# Fitting a nanobody to an enterococcal DUF4428 protein

This site mixes oily and aromatic side chains with histidines and charges of both signs. Covering the oily groups frees them from water, but covering the polar ones costs energy unless the binder supplies suitable partners. Which side chains can meet both demands?

The target is a DUF4428 domain-containing protein from Enterococcus, possibly just one domain of it, and the binder is a nanobody. All structures and binding effects here, however plausible, are computed rather than measured.

Target sequence: MKSMCELCDLNPGKIITFDNHSICKHCAEHLELKPKEIKDRTMESIIKRQEEIIKKDQAMQAKGNLCYLCEEETGKYFTSDFYRVGKSCLKKLKVSTWSVDKKSFADLQQIQELINKQSEIAKANEKNAEVYGNLCALCQDNKGKYLTSDNYQICKKCAGQLGVQGQGYTQTWTLKDLRNVQEDNRLFNPTTTIAGSIEFDEPEKKFRLVGSSKILPVSIIADYKILEKKIPISQKKTYLMIALVVSIF

Starting nanobody: QVQLQESGGGLVQAGGSLRLSCAASGTTFRISPMGWYRQAPGKERELVAGILVIGITRYADSVKGRFTISRDNAKNTVYLQMNSLKPEDTAVYYCAVYAYDDDDYDTRQRYWGQGTQVTVSS

The predicted pose of the binder on its target:
């Protein structure tokens, strides 16, 4: 059942208010409300929000032709929904002045949120290399040599034991992931070895290749599923051989 | 497909007035911002005035106080009332709408009219 938006009467209203009125996505964006916020509102509350937004916009325009993102520089460029944006703000967002008229103001706000989140993560990670002094975050006994993806130090010994020796390999893992591998290795108790190449922990229904830190459930052999991101191409032939061996048994 | 039909352009003396109209039509479309752009010879296209579905209007600095944008939602038509026209307002005026494709709310497209010439003589 298609109902027209009860604010604009131009677009189908696919977002339903708490009291069963229809609002379109465009009106939601201009009201600066997410769909779930509209679902929790009455139509009366939506109309009051519209009045608030109109008053806010009038006040903003009275301050001159300022950028709506920073309210400091002149907004010489317009989004697809006619919000003024300044050149410096576009540069910070890595949005071309040639493409800004193809993006809504909401699109720019989303890009800004992603950049802010990435900056917060980078800030937190910057301190991680020093959390344990110059010591490995796993053993806390040896000097760190390699950095994880979240910037913790790992010594050569721990990296070797985990099969991630080398900065390029260690950098693909978080500290949490490496701790999980370390715990899996501690709990892995091989009961059977096939062809000197494959170790099975039969009670836990897991296996690994000899020399690998990657412990896998035997169930993936039956499905012929290989975690492509986690299994190097050079090892795929061996995993296909495992699938053949297990399917016989 | 959205189709835009502009009207109301022409020749007018400086200080005069002109009213542009743009009717948007199509089998199915979802629209929100509608606006007027202009392009003078040898210059880049620029926004003149825009209107959002919730009643917010915006204007280029050069036309504030002289131009008024309005919208008749029932007719899906936007108007540009141009008063106190100056020779520097001479340009091809384009109606634009930013609309979603039929059932795909994630895809937005800008649609342009063919333009209407406004010439302001001194």
């Amino acid at each position: 059942m298609k109902s027209m938006c009860e604010l604009c009467d131009l677009n189908p209203g696919k977002i339903i208010t708490f009291d069963n009125h229809s609002i379109c996505k465009h009106c939601a964006e201009h009201l600066e409300l997410k769909p779930k916020e509209i679902k929790d509102r009455t139509m009366e509350s939506i109309i009051k929000r519209q009045e608030e937004i109109i008053k806010k916009d009038q006040a903003m325009q009275a301050k001159g032709n300022l950028c709506y993102l920073c309210e400091e520089e002149t907004g010489k460029y317009f989004t697809s929904d006619f919000y003024r944006v300044g050149k410096s703000c576009l540069k910070k967002l890595k949005v071309s002045t040639w493409s800004v008229d193809k993006k809504s103001f909401a699109d720019l706000q989303q890009i800004q949120e992603l950049i802010n989140k990435q900056s917060e993560i980078a800030k937190a990670n910057e301190k991680n290399a020093e959390v344990y002094g110059n010591l490995c975050a796993l053993c806390q006994d040896n000097k760190g040599k390699y950095l994880t993806s979240d910037n913790y130090q790992i010594c050569k010994k721990c990296a070797g034991q985990l099969g991630v020796q080398g900065q390029g390999y260690t950098q693909t893992w978080t500290l949490k992931d490496l701790r999980n591998v370390q715990e899996d290795n501690r709990l892995f108790n091989p009961t059977t070895t096939i062809a000197g190449s494959i170790e099975f922990d039969e009670p836990e229904k897991k296996f690994r290749l000899v020399g690998s830190s990657k412990i896998l459930p035997v169930s993936i052999i039956a499905d012929y599923k290989i975690l492509e991101k986690k299994i190097p191409i050079s090892q795929k032939k061996t995993y296909l051989m495992i699938a053949l061996v297990v399917s016989i048994f | 497909q959205v189709q835009l039909q502009e009207s109301g352009g022409g020749l007018v003396q400086a200080g005069g007035s002109l009213r542009l109209s743009c009717a948007a039509s199509g089998t199915t479309f979802r629209i929100s911002p509608m606006g007027w752009y202009r392009q003078a010879p040898g210059k880049e296209r620029e926004l003149v005035a825009g209107i959002l579905v919730i009643g917010i209007t915006r204007y280029a600095d050069s036309v504030k106080g002289r131009f008024t944008i309005s919208r008749d939602n029932a007719k899906n038509t936007v108007y540009l009332q141009m008063n106190s026209l100056k020779p520097e307002d001479t340009a091809v005026y384009y109606c634009a709408v930013y609309a979603y494709d039929d059932d795909d709310y994630d895809t937005r497209q800008r649609y342009w009219g063919q333009g209407t010439q406004v010439t302001v003589s001194s």

Numbering is sequential along each chain, with no antibody scheme. Replacements are always in the binder, mostly in its three binding loops, CDR1 to CDR3. Each variant is compared with the parent sequence, the best design so far.

## Arg108 to Trp

What happens when this CDR3 charge becomes a large aromatic ring? Predicted binding is essentially unchanged. Arginine forms a salt bridge with target Glu29 and a hydrogen bond with target Ser104, whereas tryptophan only grazes target Ser80. Those polar links seem dispensable, perhaps because water competes for them. The parent sequence stays.

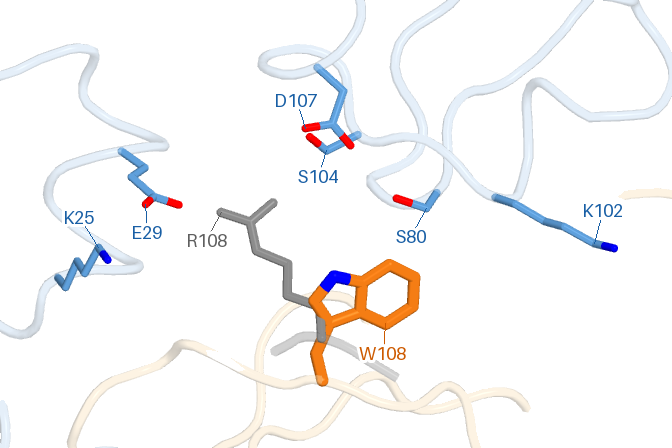
Arg108 to Trp near target Glu29, Ser80 and Ser104, with the old side chain gray, the new one orange and target residues blue. Here and below, any dashes link polar atoms that lie close in one sampled model; only those that persist from model to model count as bonds in the text.

## Pro33 to Asp

How does an acid fare in place of this CDR1 proline? It is predicted to stabilize the complex. Proline rests against target Ser80, Asp81 and Phe82, while aspartate hydrogen-bonds to target His26 and His30. A carboxylate suits histidine's hydrogen-bond donors, which probably explains the gain. Asp33 is carried forward.

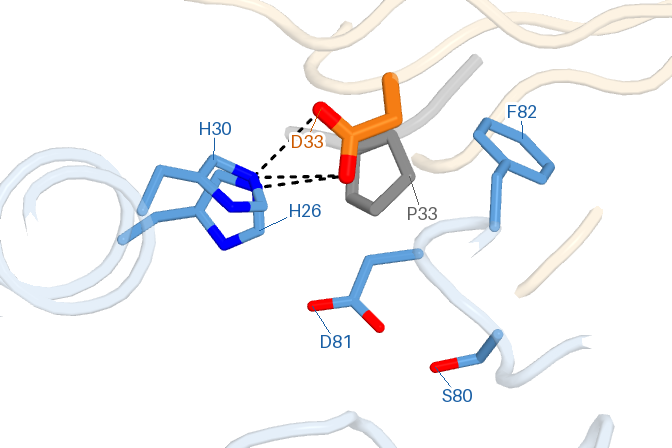
Pro33 to Asp with target His26, His30, Ser80, Asp81 and Phe82.

## Gly50 to Ser

What does a small side chain do at the start of CDR2? This variant is predicted to bind more tightly. Glycine hardly reaches target Phe82, but serine sits against it, plausibly filling a small gap beside the ring, although binder Leu52 loses contact there. Ser50 joins the parent sequence.

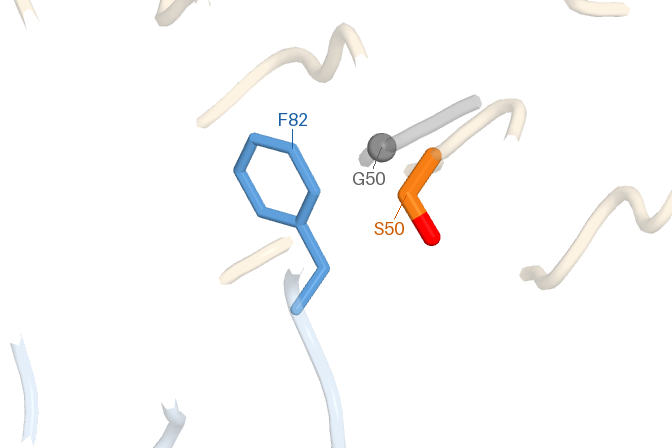
Gly50 to Ser beside target Phe82.

## Arg108 to His

Does a smaller, polar ring in CDR3 make a difference? Predicted binding stays about level. Arginine's salt bridges with target Glu29 and Asp107 give way to a hydrogen bond with Asp107 and contact with target Lys103 and Ser104. The position again appears tolerant, and the parent sequence keeps arginine.

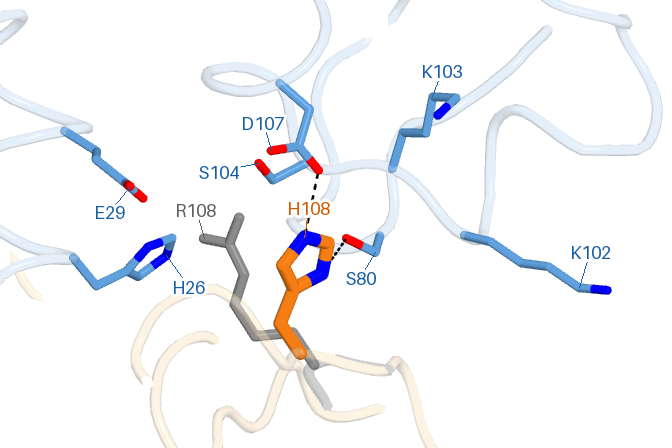
Arg108 to His near target Glu29, Lys103, Ser104 and Asp107.

## Ala96 to Met and Tyr98 to Ile

What follows from enlarging one CDR3 residue while trimming another? The pair is computed to be unfavorable. Methionine touches target Phe82, as alanine does. Tyrosine spans target His26, Ser80, Asp81 and Ser104, of which isoleucine retains only Asp81. Crowding at 96 or lost coverage at 98 could be responsible, and this variant cannot separate them. Neither is kept.

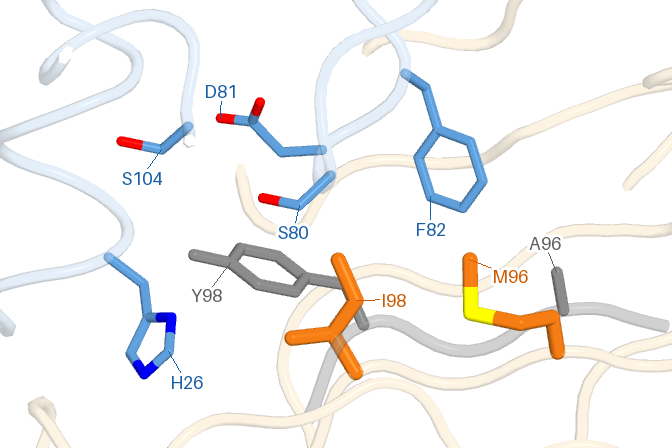
Ala96 to Met and Tyr98 to Ile with target His26, Ser80, Asp81, Phe82 and Ser104.

## Val53 to Tyr

How does a large ring fare in place of this CDR2 valine? It is predicted to destabilize the complex severely. Valine touches target Cys8, and tyrosine extends to target Leu10, His26 and Cys27 as well. The wider contact does not explain the loss, though a rigid ring with a polar tip may fit this spot poorly. Valine remains.

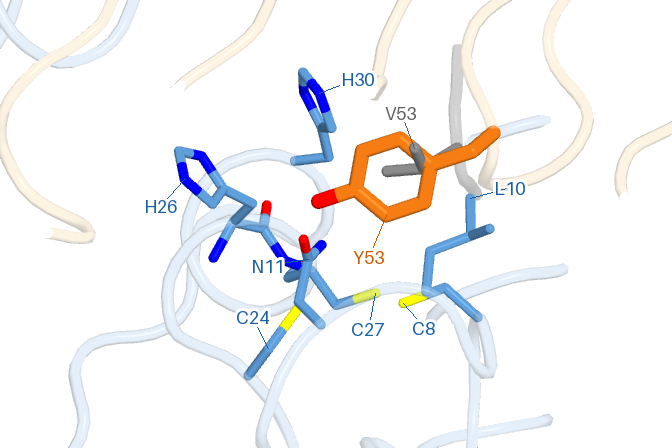
Val53 to Tyr among target Cys8, Leu10, His26 and Cys27.

## Arg58 to Glu

What does reversing this CDR2 charge do? Predicted binding is greatly reduced. Arginine forms a salt bridge with target Asp57, hydrogen-bonds to target Tyr68 and the Phe82 backbone, and lies against target Gln61 and Tyr83. Glutamate puts like charge beside Asp57, and the nanobody shifts position. A new salt bridge with target Arg84 apparently cannot compensate, so arginine stays.

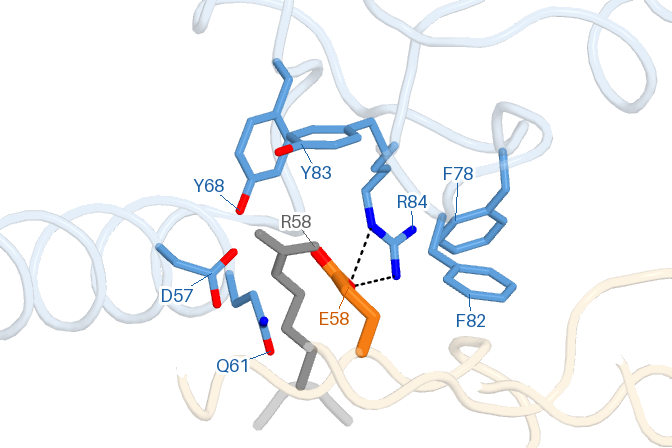
Arg58 to Glu with target Asp57, Gln61, Tyr68, Phe82, Tyr83 and Arg84.

## Tyr105 to Arg

What if this CDR3 aromatic becomes a positive charge? The replacement is predicted to be harmless, without being helpful. Tyrosine leans on target Lys25 and His26, while arginine finds no lasting partner. That suggests the ring contributes little. The parent sequence is unchanged.

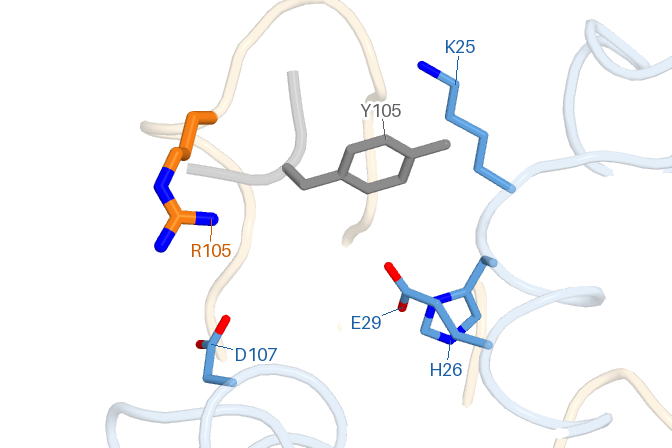
Tyr105 to Arg near target Lys25 and His26.

## Tyr98 to Pro

How does the backbone constraint of proline affect CDR3? Predicted binding is about the same. Proline gives up tyrosine's contacts with target His26, Ser80, Asp81 and Ser104 and meets target Phe82 instead. Since tyrosine seems unnecessary, Met96 becomes the likelier cause of the earlier pair's loss, though it is never tested alone. Tyr98 stays.

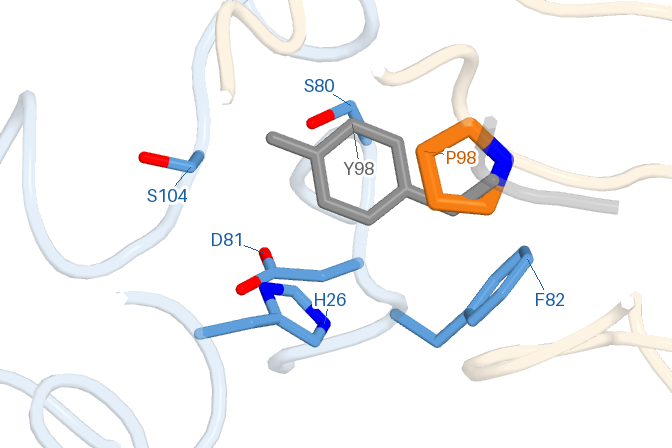
Tyr98 to Pro with target His26, Ser80, Asp81, Phe82 and Ser104.

## Ser32 to Asn and Val53 to Ile

What comes of modestly enlarging a residue in both CDR1 and CDR2? Together the replacements are computed to be favorable. Serine only brushes target His26, whereas asparagine rests against it and hydrogen-bonds to target Asn11. Isoleucine extends valine's contact with target Cys8 to Leu10, His26, Cys27 and His30, perhaps filling space that suits an aliphatic chain better than tyrosine's ring. Neither can be credited alone, and both enter the parent sequence.

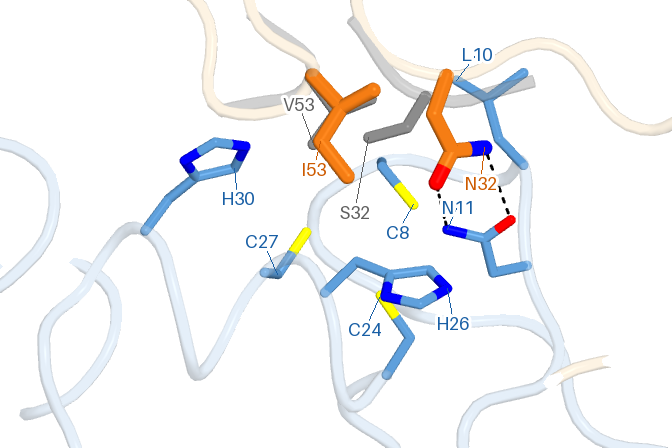
Ser32 to Asn and Val53 to Ile with target Cys8, Leu10, Asn11, His26, Cys27 and His30.

## Arg58 to Pro

What does a compact, uncharged residue do at this CDR2 position? The variant is predicted to bind more weakly. Proline only skims target Asp57, Gln61 and Tyr68, losing arginine's salt bridge and hydrogen bonds. With glutamate also unfavorable, arginine's reach and positive charge probably matter, although proline may additionally strain the backbone. Arg58 is retained.

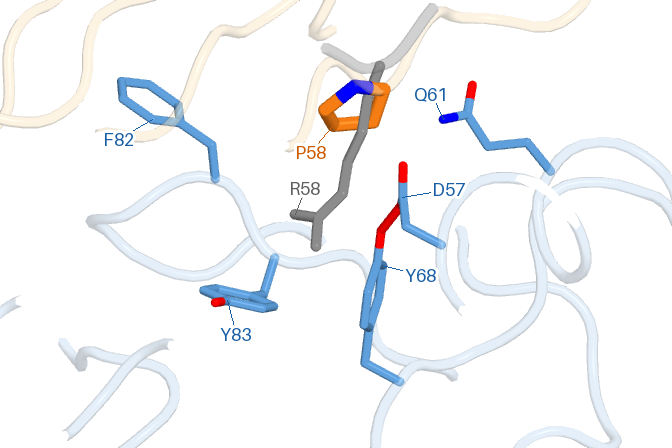
Arg58 to Pro near target Asp57, Gln61 and Tyr68.

## Gly35 to Leu

How does a hydrophobic side chain fare at the end of CDR1? It is predicted to be very harmful. Leucine presses against target Phe82, which glycine scarcely reaches, but binder Ala96 loses that ring and binder Arg58 loses target Tyr68. The added bulk may disturb the surrounding fit. Glycine stays.

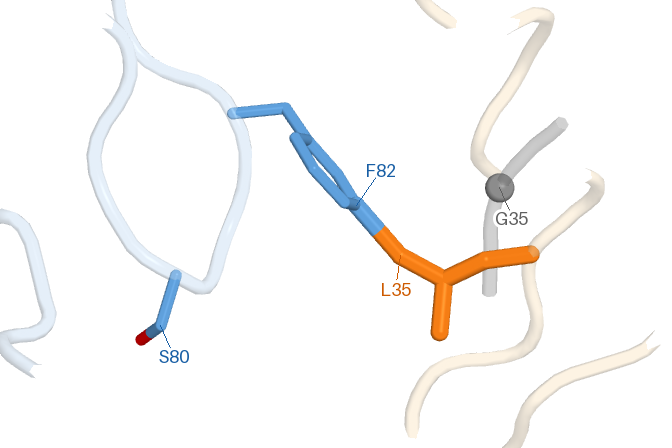
Gly35 to Leu beside target Ser80 and Phe82.

## Val97 to Ala

Does shortening this CDR3 residue matter? Predicted binding is practically unchanged. Both valine and alanine make only glancing contact with target Phe82, so there seems little to lose at the interface. The parent sequence keeps valine.

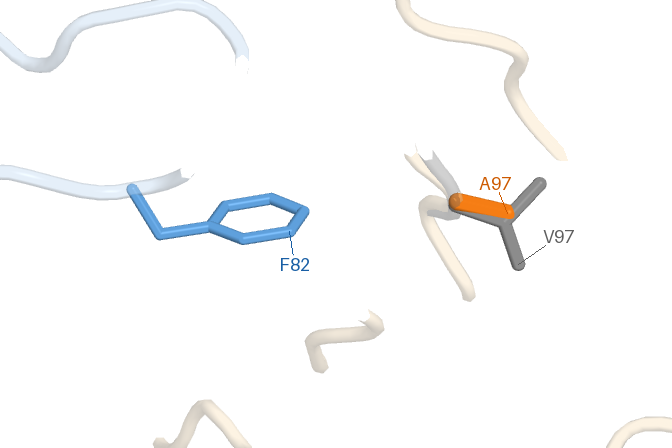
Val97 to Ala near target Phe82.

## Gly35 to Asp

What about an acid at the end of CDR1? It is computed to be strongly unfavorable. Glycine's faint contact with target Phe82 disappears, and aspartate finds no steady target partner. Burying an unpaired charge could be costly, but leucine's similar result suggests a shared problem of too little room. Gly35 remains.

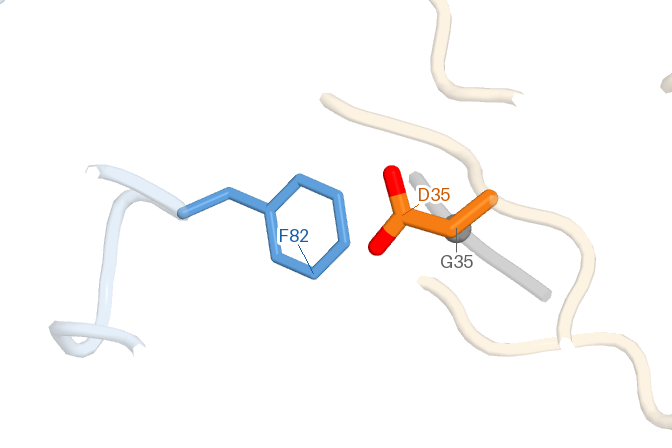
Gly35 to Asp near target Phe82.

## Ile53 to Tyr and Arg108 to Gln

How does a CDR2 ring combine with a neutral amide in CDR3? This variant is predicted to bind far more weakly. Tyrosine keeps most of isoleucine's contacts but loses target Leu10, and neighboring binder Ile54 loses target Cys27 and His30. Glutamine adds a hydrogen bond to target His26, which arginine only touches in this parent sequence. Earlier single replacements point to tyrosine as the cause, without proving it here. Neither is kept.

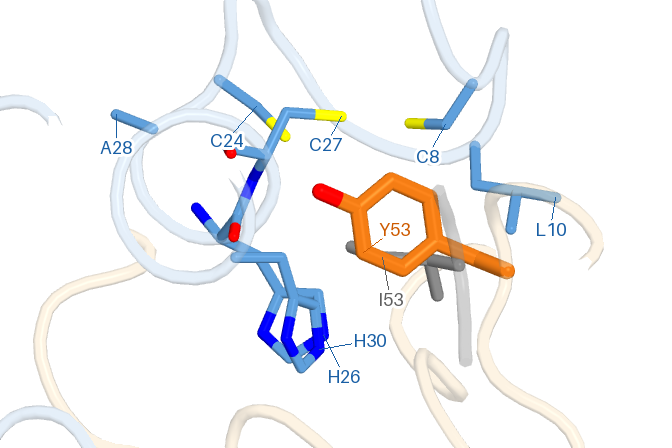
Ile53 to Tyr among target Cys8, Leu10, His26, Cys27 and His30.

## Tyr98 to Ser

What happens when this CDR3 ring gives way to a small polar group? Predicted binding hardly moves. Tyrosine lies against target Ser80 and Asp81, while serine only grazes them and target Phe82. As with proline, the ring appears dispensable. The parent sequence stands.

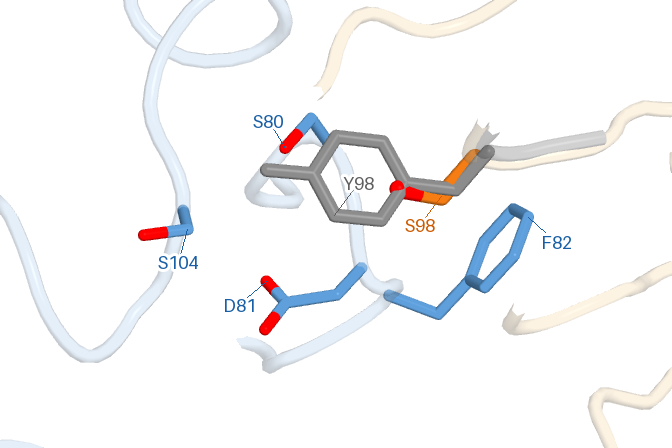
Tyr98 to Ser near target Ser80, Asp81 and Phe82.

## What the target wants from a binder

The best design combines Ser32 to Asn, Pro33 to Asp, Gly50 to Ser and Val53 to Ile. It is predicted to bind much more tightly than the starting nanobody, with a confidently modelled interface.

Final sequence: QVQLQESGGGLVQAGGSLRLSCAASGTTFRINDMGWYRQAPGKERELVASILIIGITRYADSVKGRFTISRDNAKNTVYLQMNSLKPEDTAVYYCAVYAYDDDDYDTRQRYWGQGTQVTVSS

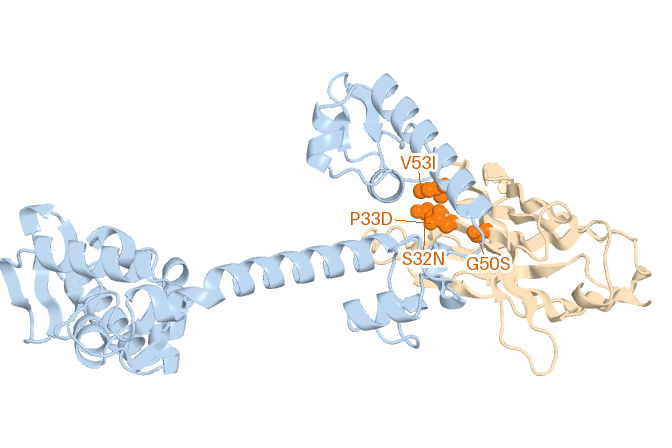
The final complex, with the target pale blue, the binder pale orange and side chains that differ from the start shown as orange spheres.

The predictions favor an interface carried largely by CDR1 and CDR2. Near the target's histidines, they favor a hydrogen-bond acceptor at binder position 33, where aspartate bonds to target His30 in the final model. They also favor, as a pair, an amide at 32 facing target Asn11 and a branched aliphatic chain at 53 against target Cys8, Leu10 and Cys27. At 58 they favor arginine, long and positive, reaching target Asp57 and Tyr68.

Target Phe82, already flanked by binder Tyr37, Leu47 and Ala96, appears to want small neighbors: serine at 50 and glycine at 35. Binder positions 97, 98, 105 and 108 tolerate the single replacements tried, with no predicted gain.

The predictions argue against tyrosine at 53, glutamate or proline at 58, leucine or aspartate at 35, and the combination of Met96 with Ile98.